Client: The target is a TetR-family transcriptional regulator from Methanobacterium: MDAKDKKNRILDAALKLFNDKGIDNTSTSLISKEAGVATGTLYIYFETKVDLITELGKSIQEESLESFRDLIGSSAGHSSLKKYWLDKVEWGVNNPDKHKFMLQFKSSPYNKNIELKIPDHEEKLTNFIKNGIEAKVLKDLSPKYVSKFFSNHVTFTVEYIIHTNTRERERFFETFYDGIKHE
The starting binder is a nanobody: EVQLVESGGGLVQPGGSLRLSCAASGRPFNIFRQGWYRQAPGKGRELVAGIFDQRDVIGYADSVKGRFTISRDNAKNTLYLQMNSLRPEDTAVYYCAFVERMDDNPPTNRYRYWGQGTLVTVSS

Co-folded model of the target and the binder:
Amino acid sequence: MDAKDKKNRILDAALKLFNDKGIDNTSTSLISKEAGVATGTLYIYFETKVDLITELGKSIQEESLESFRDLIGSSAGHSSLKKYWLDKVEWGVNNPDKHKFMLQFKSSPYNKNIELKIPDHEEKLTNFIKNGIEAKVLKDLSPKYVSKFFSNHVTFTVEYIIHTNTRERERFFETFYDGIKHE
Amino acid sequence: EVQLVESGGGLVQPGGSLRLSCAASGRPFNIFRQGWYRQAPGKGRELVAGIFDQRDVIGYADSVKGRFTISRDNAKNTLYLQMNSLRPEDTAVYYCAFVERMDDNPPTNRYRYWGQGTLVTVSS
Repeated sequence: MDAKDKKNRILDAALKLFNDKGIDNTSTSLISKEAGVATGTLYIYFETKVDLITELGKSIQEESLESFRDLIGSSAGHSSLKKYWLDKVEWGVNNPDKHKFMLQFKSSPYNKNIELKIPDHEEKLTNFIKNGIEAKVLKDLSPKYVSKFFSNHVTFTVEYIIHTNTRERERFFETFYDGIKHE
Repeated sequence: EVQLVESGGGLVQPGGSLRLSCAASGRPFNIFRQGWYRQAPGKGRELVAGIFDQRDVIGYADSVKGRFTISRDNAKNTLYLQMNSLRPEDTAVYYCAFVERMDDNPPTNRYRYWGQGTLVTVSS
């Protein structure tokens, strides 16, 4: 069995179990059993449980941020926000297990000091929004507040779509945008 | 002030065997993890065999599984690596490492001790 394949099986097993039982309630021995590897093999790939949690969280967070790469240096407006919002919502709807895990991970102490491929990504998102406010496209609100509102609205919308199986997207986005657009 | 000294390296022909030793000295300490790492020329340091947790959970990298055996002599406070069926790609500086259990919180690598290494050369 290829070493890369074993590592991925461990990460997949961890994702499943962290969602089923919670991060703190899931032992490495249970993860190794679910992955079909000896516990010693798990420790060859992940020296600690914290290392495993961190690598899983980093990997998923980088996936969820991939569409933001195109927005770096630009300005938030209807078109750019709609594209990014739709990309984020569709990612979450198509990856419900990863979406669920990220809710636990982002609020956990394990999310501290994570180095992502897009350095300072939270600051860059805030600047994207700030540019739209300075251009009088968006309301004069705190860019950090609008950024959190965006992220929470995406999260709420993903969970609503998963629960109801609605095909609606456009009206959900317009509800968010109407809340922040300049008069 | 924990000190680790490796020994047993040397030159050996392919298919040969060597036994590495890692003697720990200094103040008594509770071992959380212990293992053998190796660093081949131009490569990073990799963990090849380990004894994890107080329950003696043992693991091996795929590249050495079935050929290497890690063991410990608690009376001598010594960690061993028996290396059989050696191959040219096993050529590396081998290091032992111990991680001390310092508290009752989740495990960390904060108190890791390294030996200075012993060279193993597998060459015809």
Where is the site?

Consultant: It spans the target's helical residues K6, T39, G40, T41, Y43, I44, Y45 and V50, and loop residues D24, E47, T48, P109 and Y110. Numbering runs sequentially along each chain, without an antibody scheme. Every structure and outcome here is a computed estimate, not a measurement. The starting nanobody, our first baseline, has no reliable pose.

Client: Then I58, in CDR2, has no known partner. Would I58V be a step backward?

Consultant: No, the prediction is more like standing still. The smaller valine only grazes target G40, so the baseline stays.

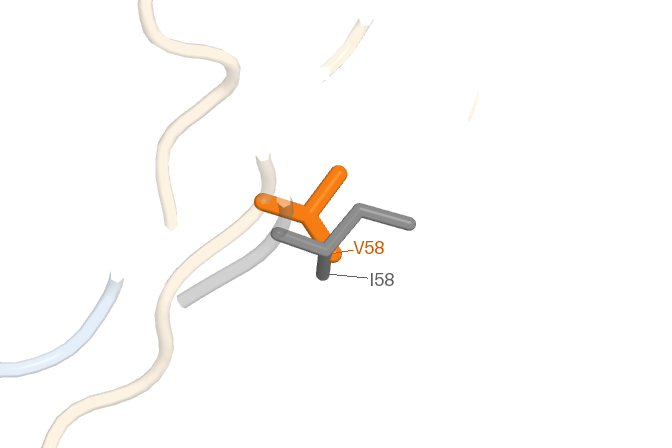
I58V, with no target residue near enough to draw; close-ups show old side chains in gray, new ones in orange and target residues in blue. These views use one predicted model apiece and draw its polar contacts as dashes; only those that persist from model to model count as bonds in the text.

Client: N109, in the binder's CDR3, has no known partner either. Does N109S weaken the interaction?

Consultant: No, predicted binding is essentially unaffected. Trading one small polar side chain for another leaves the pose unresolved, and the baseline stands.

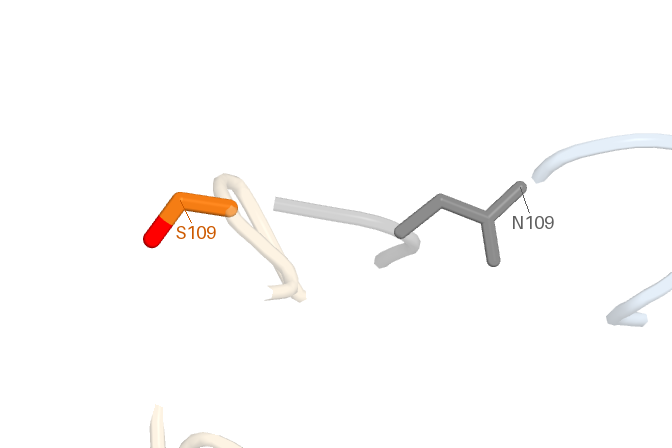
N109S, with the old binder laid onto the new pose and no target residue near enough to draw.

Client: What is the expected outcome of V57T, at another CDR2 position without established contacts?

Consultant: Likely improved, making this the baseline. T57 rests against target T39 and Y43. Threonine keeps valine's branched shape but adds a hydroxyl, which may suit these partly polar neighbors.

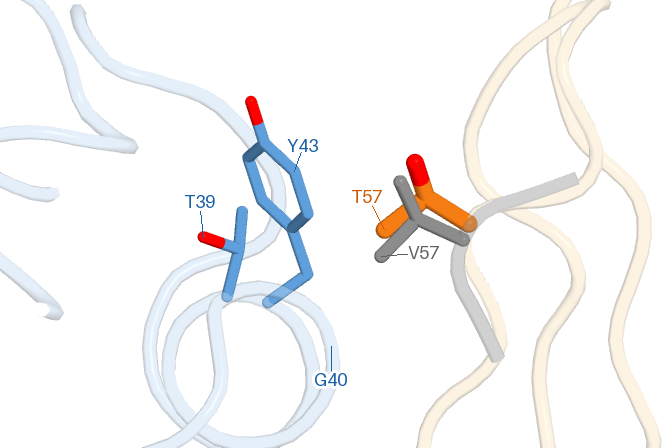
V57T beside target T39, G40 and Y43.

Client: R33, in CDR1, lies against target Y43 and E47 and hydrogen-bonds to E47's backbone. I58 brushes target G40, G59 brushes G40, T41 and I44, and CDR3's R112 forms a salt bridge with E47. Would R33S+I58F+G59L+R112G be an upgrade?

Consultant: No, a large predicted downgrade, with no dependable pose. Removing two arginines near an acid while adding bulk by target G40 could both hurt, but the swaps can't be separated.

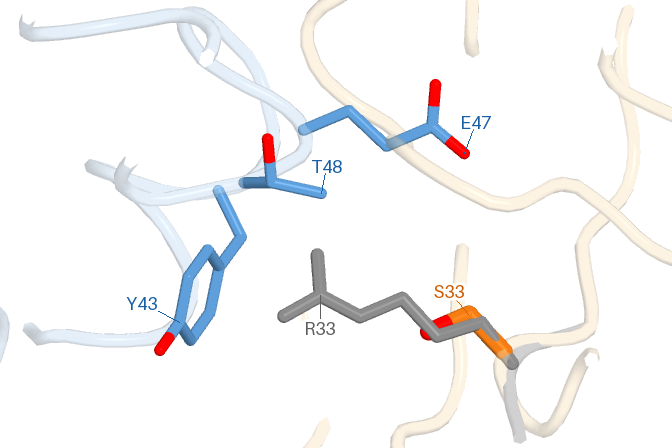
R33S laid onto the earlier design's pose, with target Y43, E47 and T48.

Client: Would R33L alone, replacing that same arginine against target Y43 and E47, improve our hit?

Consultant: Yes, a predicted improvement, and the new baseline. Yet leucine only skims target E47, and binder F52 loses its contact with target G40. The contacts don't explain the gain.

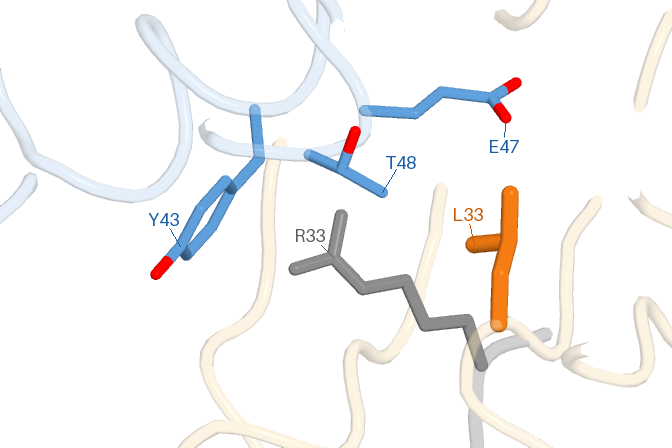
R33L with target Y43, E47 and T48.

Client: V99, in CDR3, has no lasting contact with the target. Would V99K set us back?

Consultant: No, predicted binding holds level, so we keep valine. K99 forms a salt bridge with target E47, but binder R110 and R112 lose theirs. Binder P106 gains target P109, while T57 leaves target Y43. The lysine seems to displace E47's partners instead of adding to them.

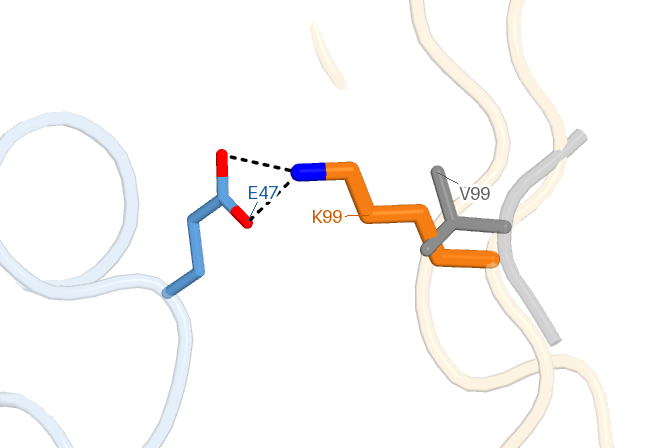
V99K with target E47.

Client: F32, in CDR1, sits against target E47 and T48. In CDR3, P106 has no stable partner, R110 pairs with target E47 and D51, and R112 with E47. Does F32Y+P106R+R110Y+R112K weaken the interaction?

Consultant: No, the modelled interaction tightens, and all four swaps enter the baseline. Y32 keeps the ring's contacts and adds a hydrogen bond to target E47's backbone. R106 forms a salt bridge with target D24, binder Y110 gives up arginine's salt bridges to rest on target T48, and K112 still pairs with E47. The binder's Y37 and L47 also reach E47, and its P107 meets target P109. Spreading positive charge between two acidic spots may help, though no single swap can take the credit.

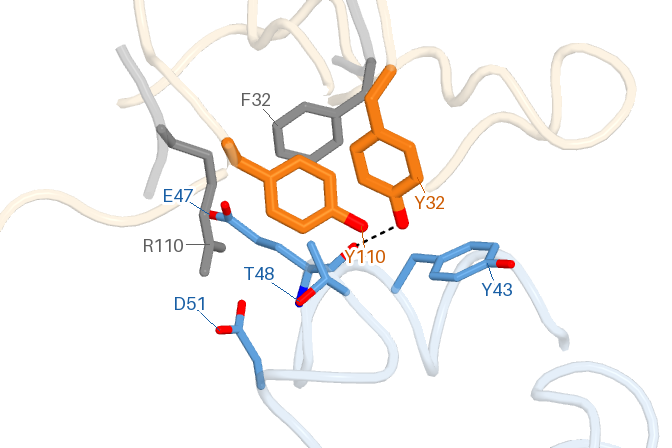
F32Y and R110Y with target Y43, E47, T48 and D51.

Client: Y32 and K112 now hold target E47, R106 holds target D24, and CDR2's F52 lies against target Y43 and E47. What should we expect from Y32M+F52Y+R106S+K112Y?

Consultant: Likely severely impaired, and the pose becomes uncertain. The design removes both charged partners and Y32's hydroxyl, any of which could matter.

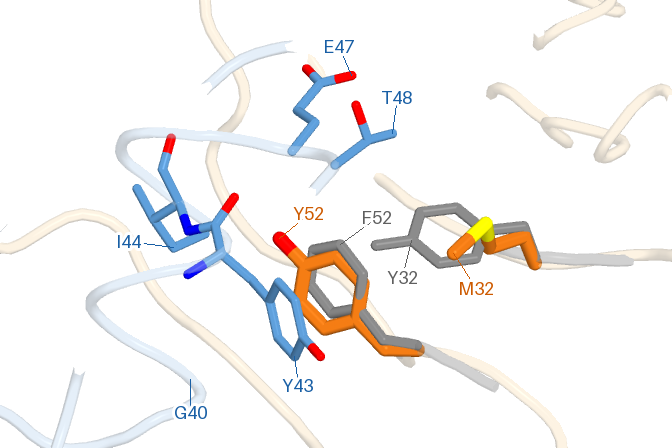
Y32M and F52Y laid onto the earlier design's pose, with target G40, Y43, I44, E47 and T48.

Client: Suppose we change only that ring against target Y43 and E47. Would F52R be an upgrade?

Consultant: No, a steep predicted downgrade, leaving no trustworthy pose. Despite the nearby acid, a flexible, charged chain apparently can't replace phenylalanine's flat, nonpolar face against Y43.

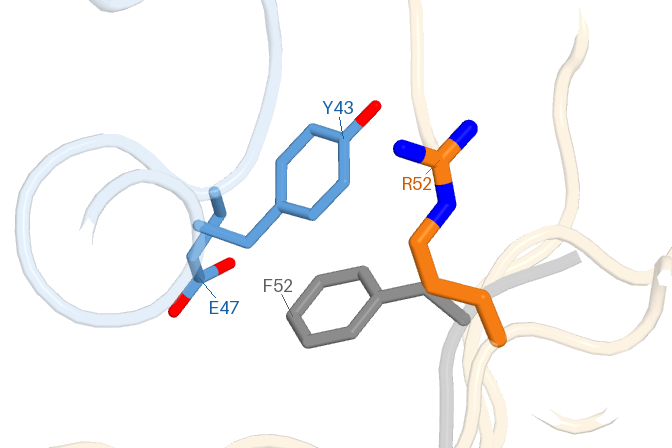
F52R laid onto the earlier design's pose, with target Y43 and E47.

Client: Y32 hydrogen-bonds to target E47, L33 skims it, CDR2's Q54 leans on target Y43, and V99 has no steady partner. Would Y32H+L33R+Q54P+V99K improve our hit?

Consultant: No, a major predicted setback, without a settled pose. V99K alone is neutral in an earlier baseline, but here it comes with a shorter ring at 32, the less favored arginine at 33 and a proline that may distort CDR2. The cause isn't isolated.

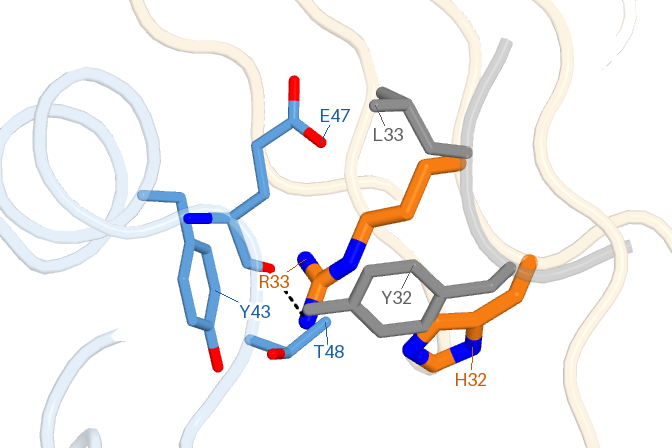
Y32H and L33R with target Y43, E47 and T48.

Client: F29, in CDR1, makes no consistent target contact. Would F29S be a step backward?

Consultant: Yes, predicted binding worsens sharply and the pose is no longer reliable. Target contacts don't account for this. The ring may support the loop that presents Y32.

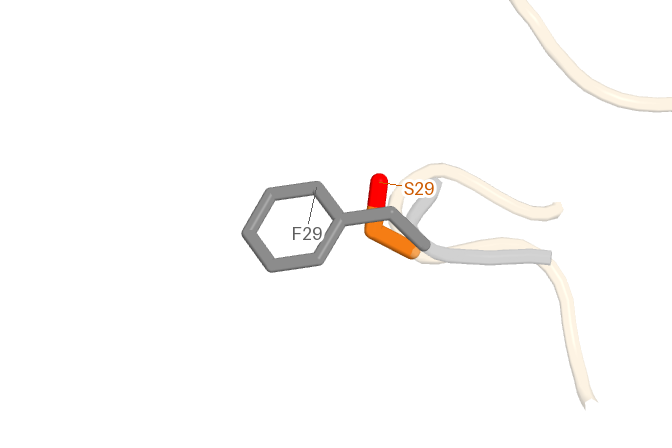
F29S laid onto the earlier design's pose, with no target residue near enough to draw.

Client: Y32 and F52 both contact target E47, G59 grazes target G40 and I44, and CDR3's T108 grazes target V50. Does Y32F+F52W+G59N+T108S weaken the interaction?

Consultant: Yes, the predicted interaction weakens greatly, with no clear pose. Position 32 loses its hydroxyl, and larger residues at 52 and 59 may crowd the target's helix. Their shares are unknown.

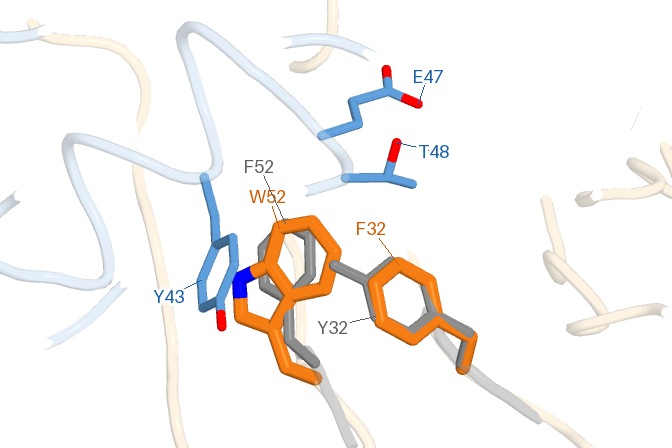
Y32F and F52W laid onto the earlier design's pose, with target Y43, E47 and T48.

Client: Take Y32, F52 and G59 again, with those same contacts, plus binder Y110, which rests on target T48. What is the outlook for Y32G+F52R+G59I+Y110E?

Consultant: Likely much impaired, again lacking a firm pose. F52R alone is already very costly, and this design also strips two more rings and puts an acid near an acidic patch.

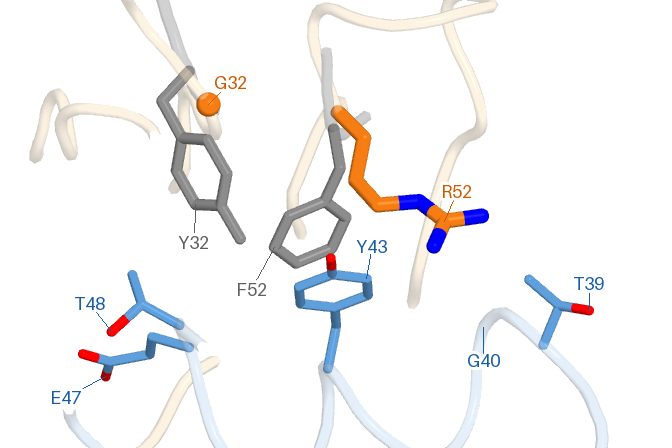
F52R and Y32G with target T39, G40, Y43, E47 and T48.

Client: L33 and I58 lightly touch target E47 and G40 respectively, while binder F52 and Y110 lie on target Y43 and T48. Would L33A+F52Y+I58E+Y110Q be an upgrade?

Consultant: No, a large computed downgrade, with the pose in doubt. All four swaps shrink a nonpolar surface or add polarity, which may loosen the packing, but none is tested alone.

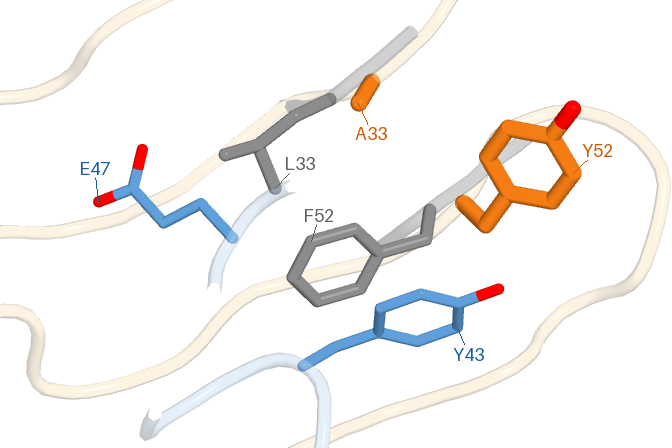
F52Y and L33A laid onto the earlier design's pose, with target Y43 and E47.

Client: Binder N109 has no steady target partner in this baseline. Would N109R improve our hit?

Consultant: Yes, a predicted improvement, so it joins the baseline. R109 makes no persistent contact either, leaving the gain unexplained by contacts. Longer-range attraction to the target's acids is one possibility.

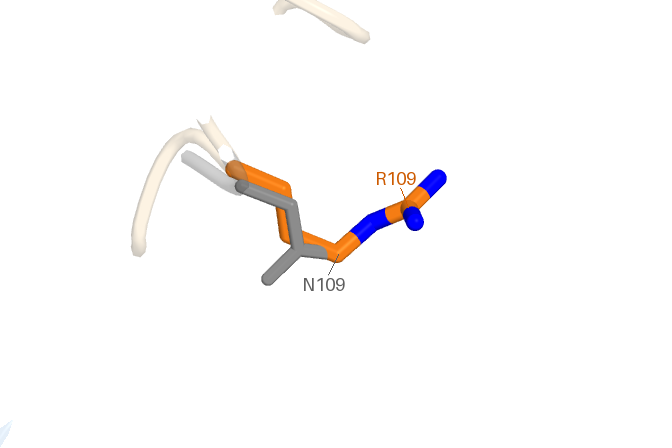
N109R, with no target residue near enough to draw.

Client: Y32 contacts target E47 and T48, L33 and I58 keep their light touches on E47 and G40, and R106 pairs with target D24. Would Y32D+L33Y+I58V+R106P be a step backward?

Consultant: Yes, predicted binding worsens, and the baseline stays. D32 only brushes target T48, Y33 lies against T48 and hydrogen-bonds to E47, and V58 still grazes G40. P106 trades target D24 for target P109 and Y110. Binder T108 gains target Y110, and binder Y110 gains target V50, but binder Q54, D62 and P107 lose target Y43, Y45 and V50 respectively. The lost salt bridge and an acid near E47 plausibly outweigh the new contacts.

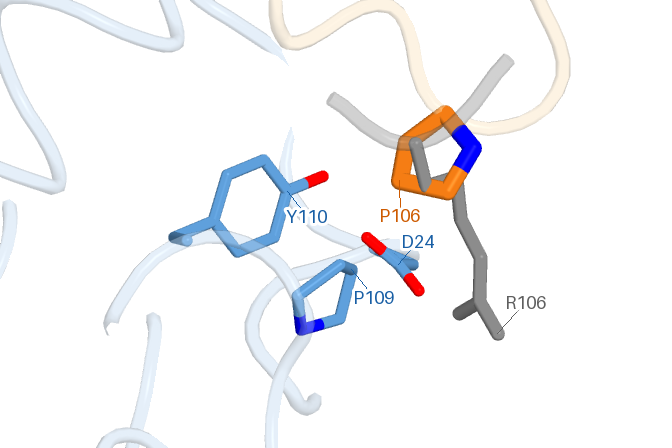
R106P with target D24, P109 and Y110.

Client: Which design comes out best overall?

Consultant: The one carrying F32Y+R33L+V57T+P106R+N109R+R110Y+R112K: EVQLVESGGGLVQPGGSLRLSCAASGRPFNIYLQGWYRQAPGKGRELVAGIFDQRDTIGYADSVKGRFTISRDNAKNTLYLQMNSLRPEDTAVYYCAFVERMDDNRPTRYYKYWGQGTLVTVSS
Its predicted binding is far better than the start's, with moderate confidence in the interface.

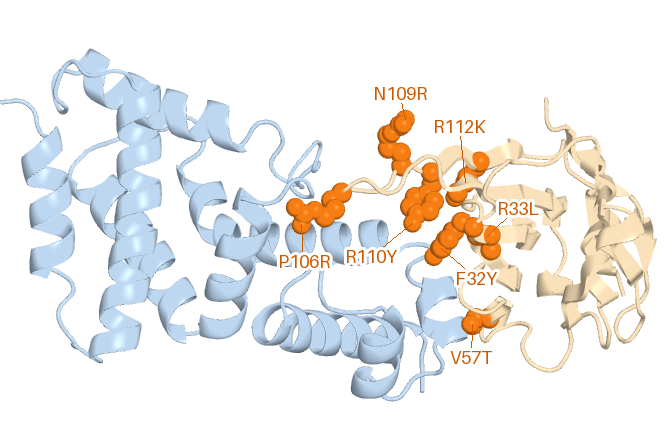
The final complex, with the target in pale blue, the binder in pale orange and side chains that differ from the start as orange spheres.

Client: So what does this target want from a binder?

Consultant: The predictions favor surrounding target E47 with hydrogen bonds from Y32 and framework Y37, packing from framework L47, and a positive partner in K112. Target Y43 suits phenylalanine at binder position 52, flanked by polar Q54 and T57. In CDR3, R106 pairs with target D24, Y110 covers target T48, and P107 nestles against target V50, P109 and Y110. Framework D62 engages target K6 and Y45, although binder K65 puts a like charge near K6.

They also favor leucine over arginine at binder position 33, and keeping F29 and R109 even though neither steadily touches the target. The clearest things to avoid are arginine at 52 and serine at 29. Another lysine aimed at E47 brings no predicted gain by itself. Bulk at 59 and replacing Y32 are suspect too, though that evidence comes only from combined swaps.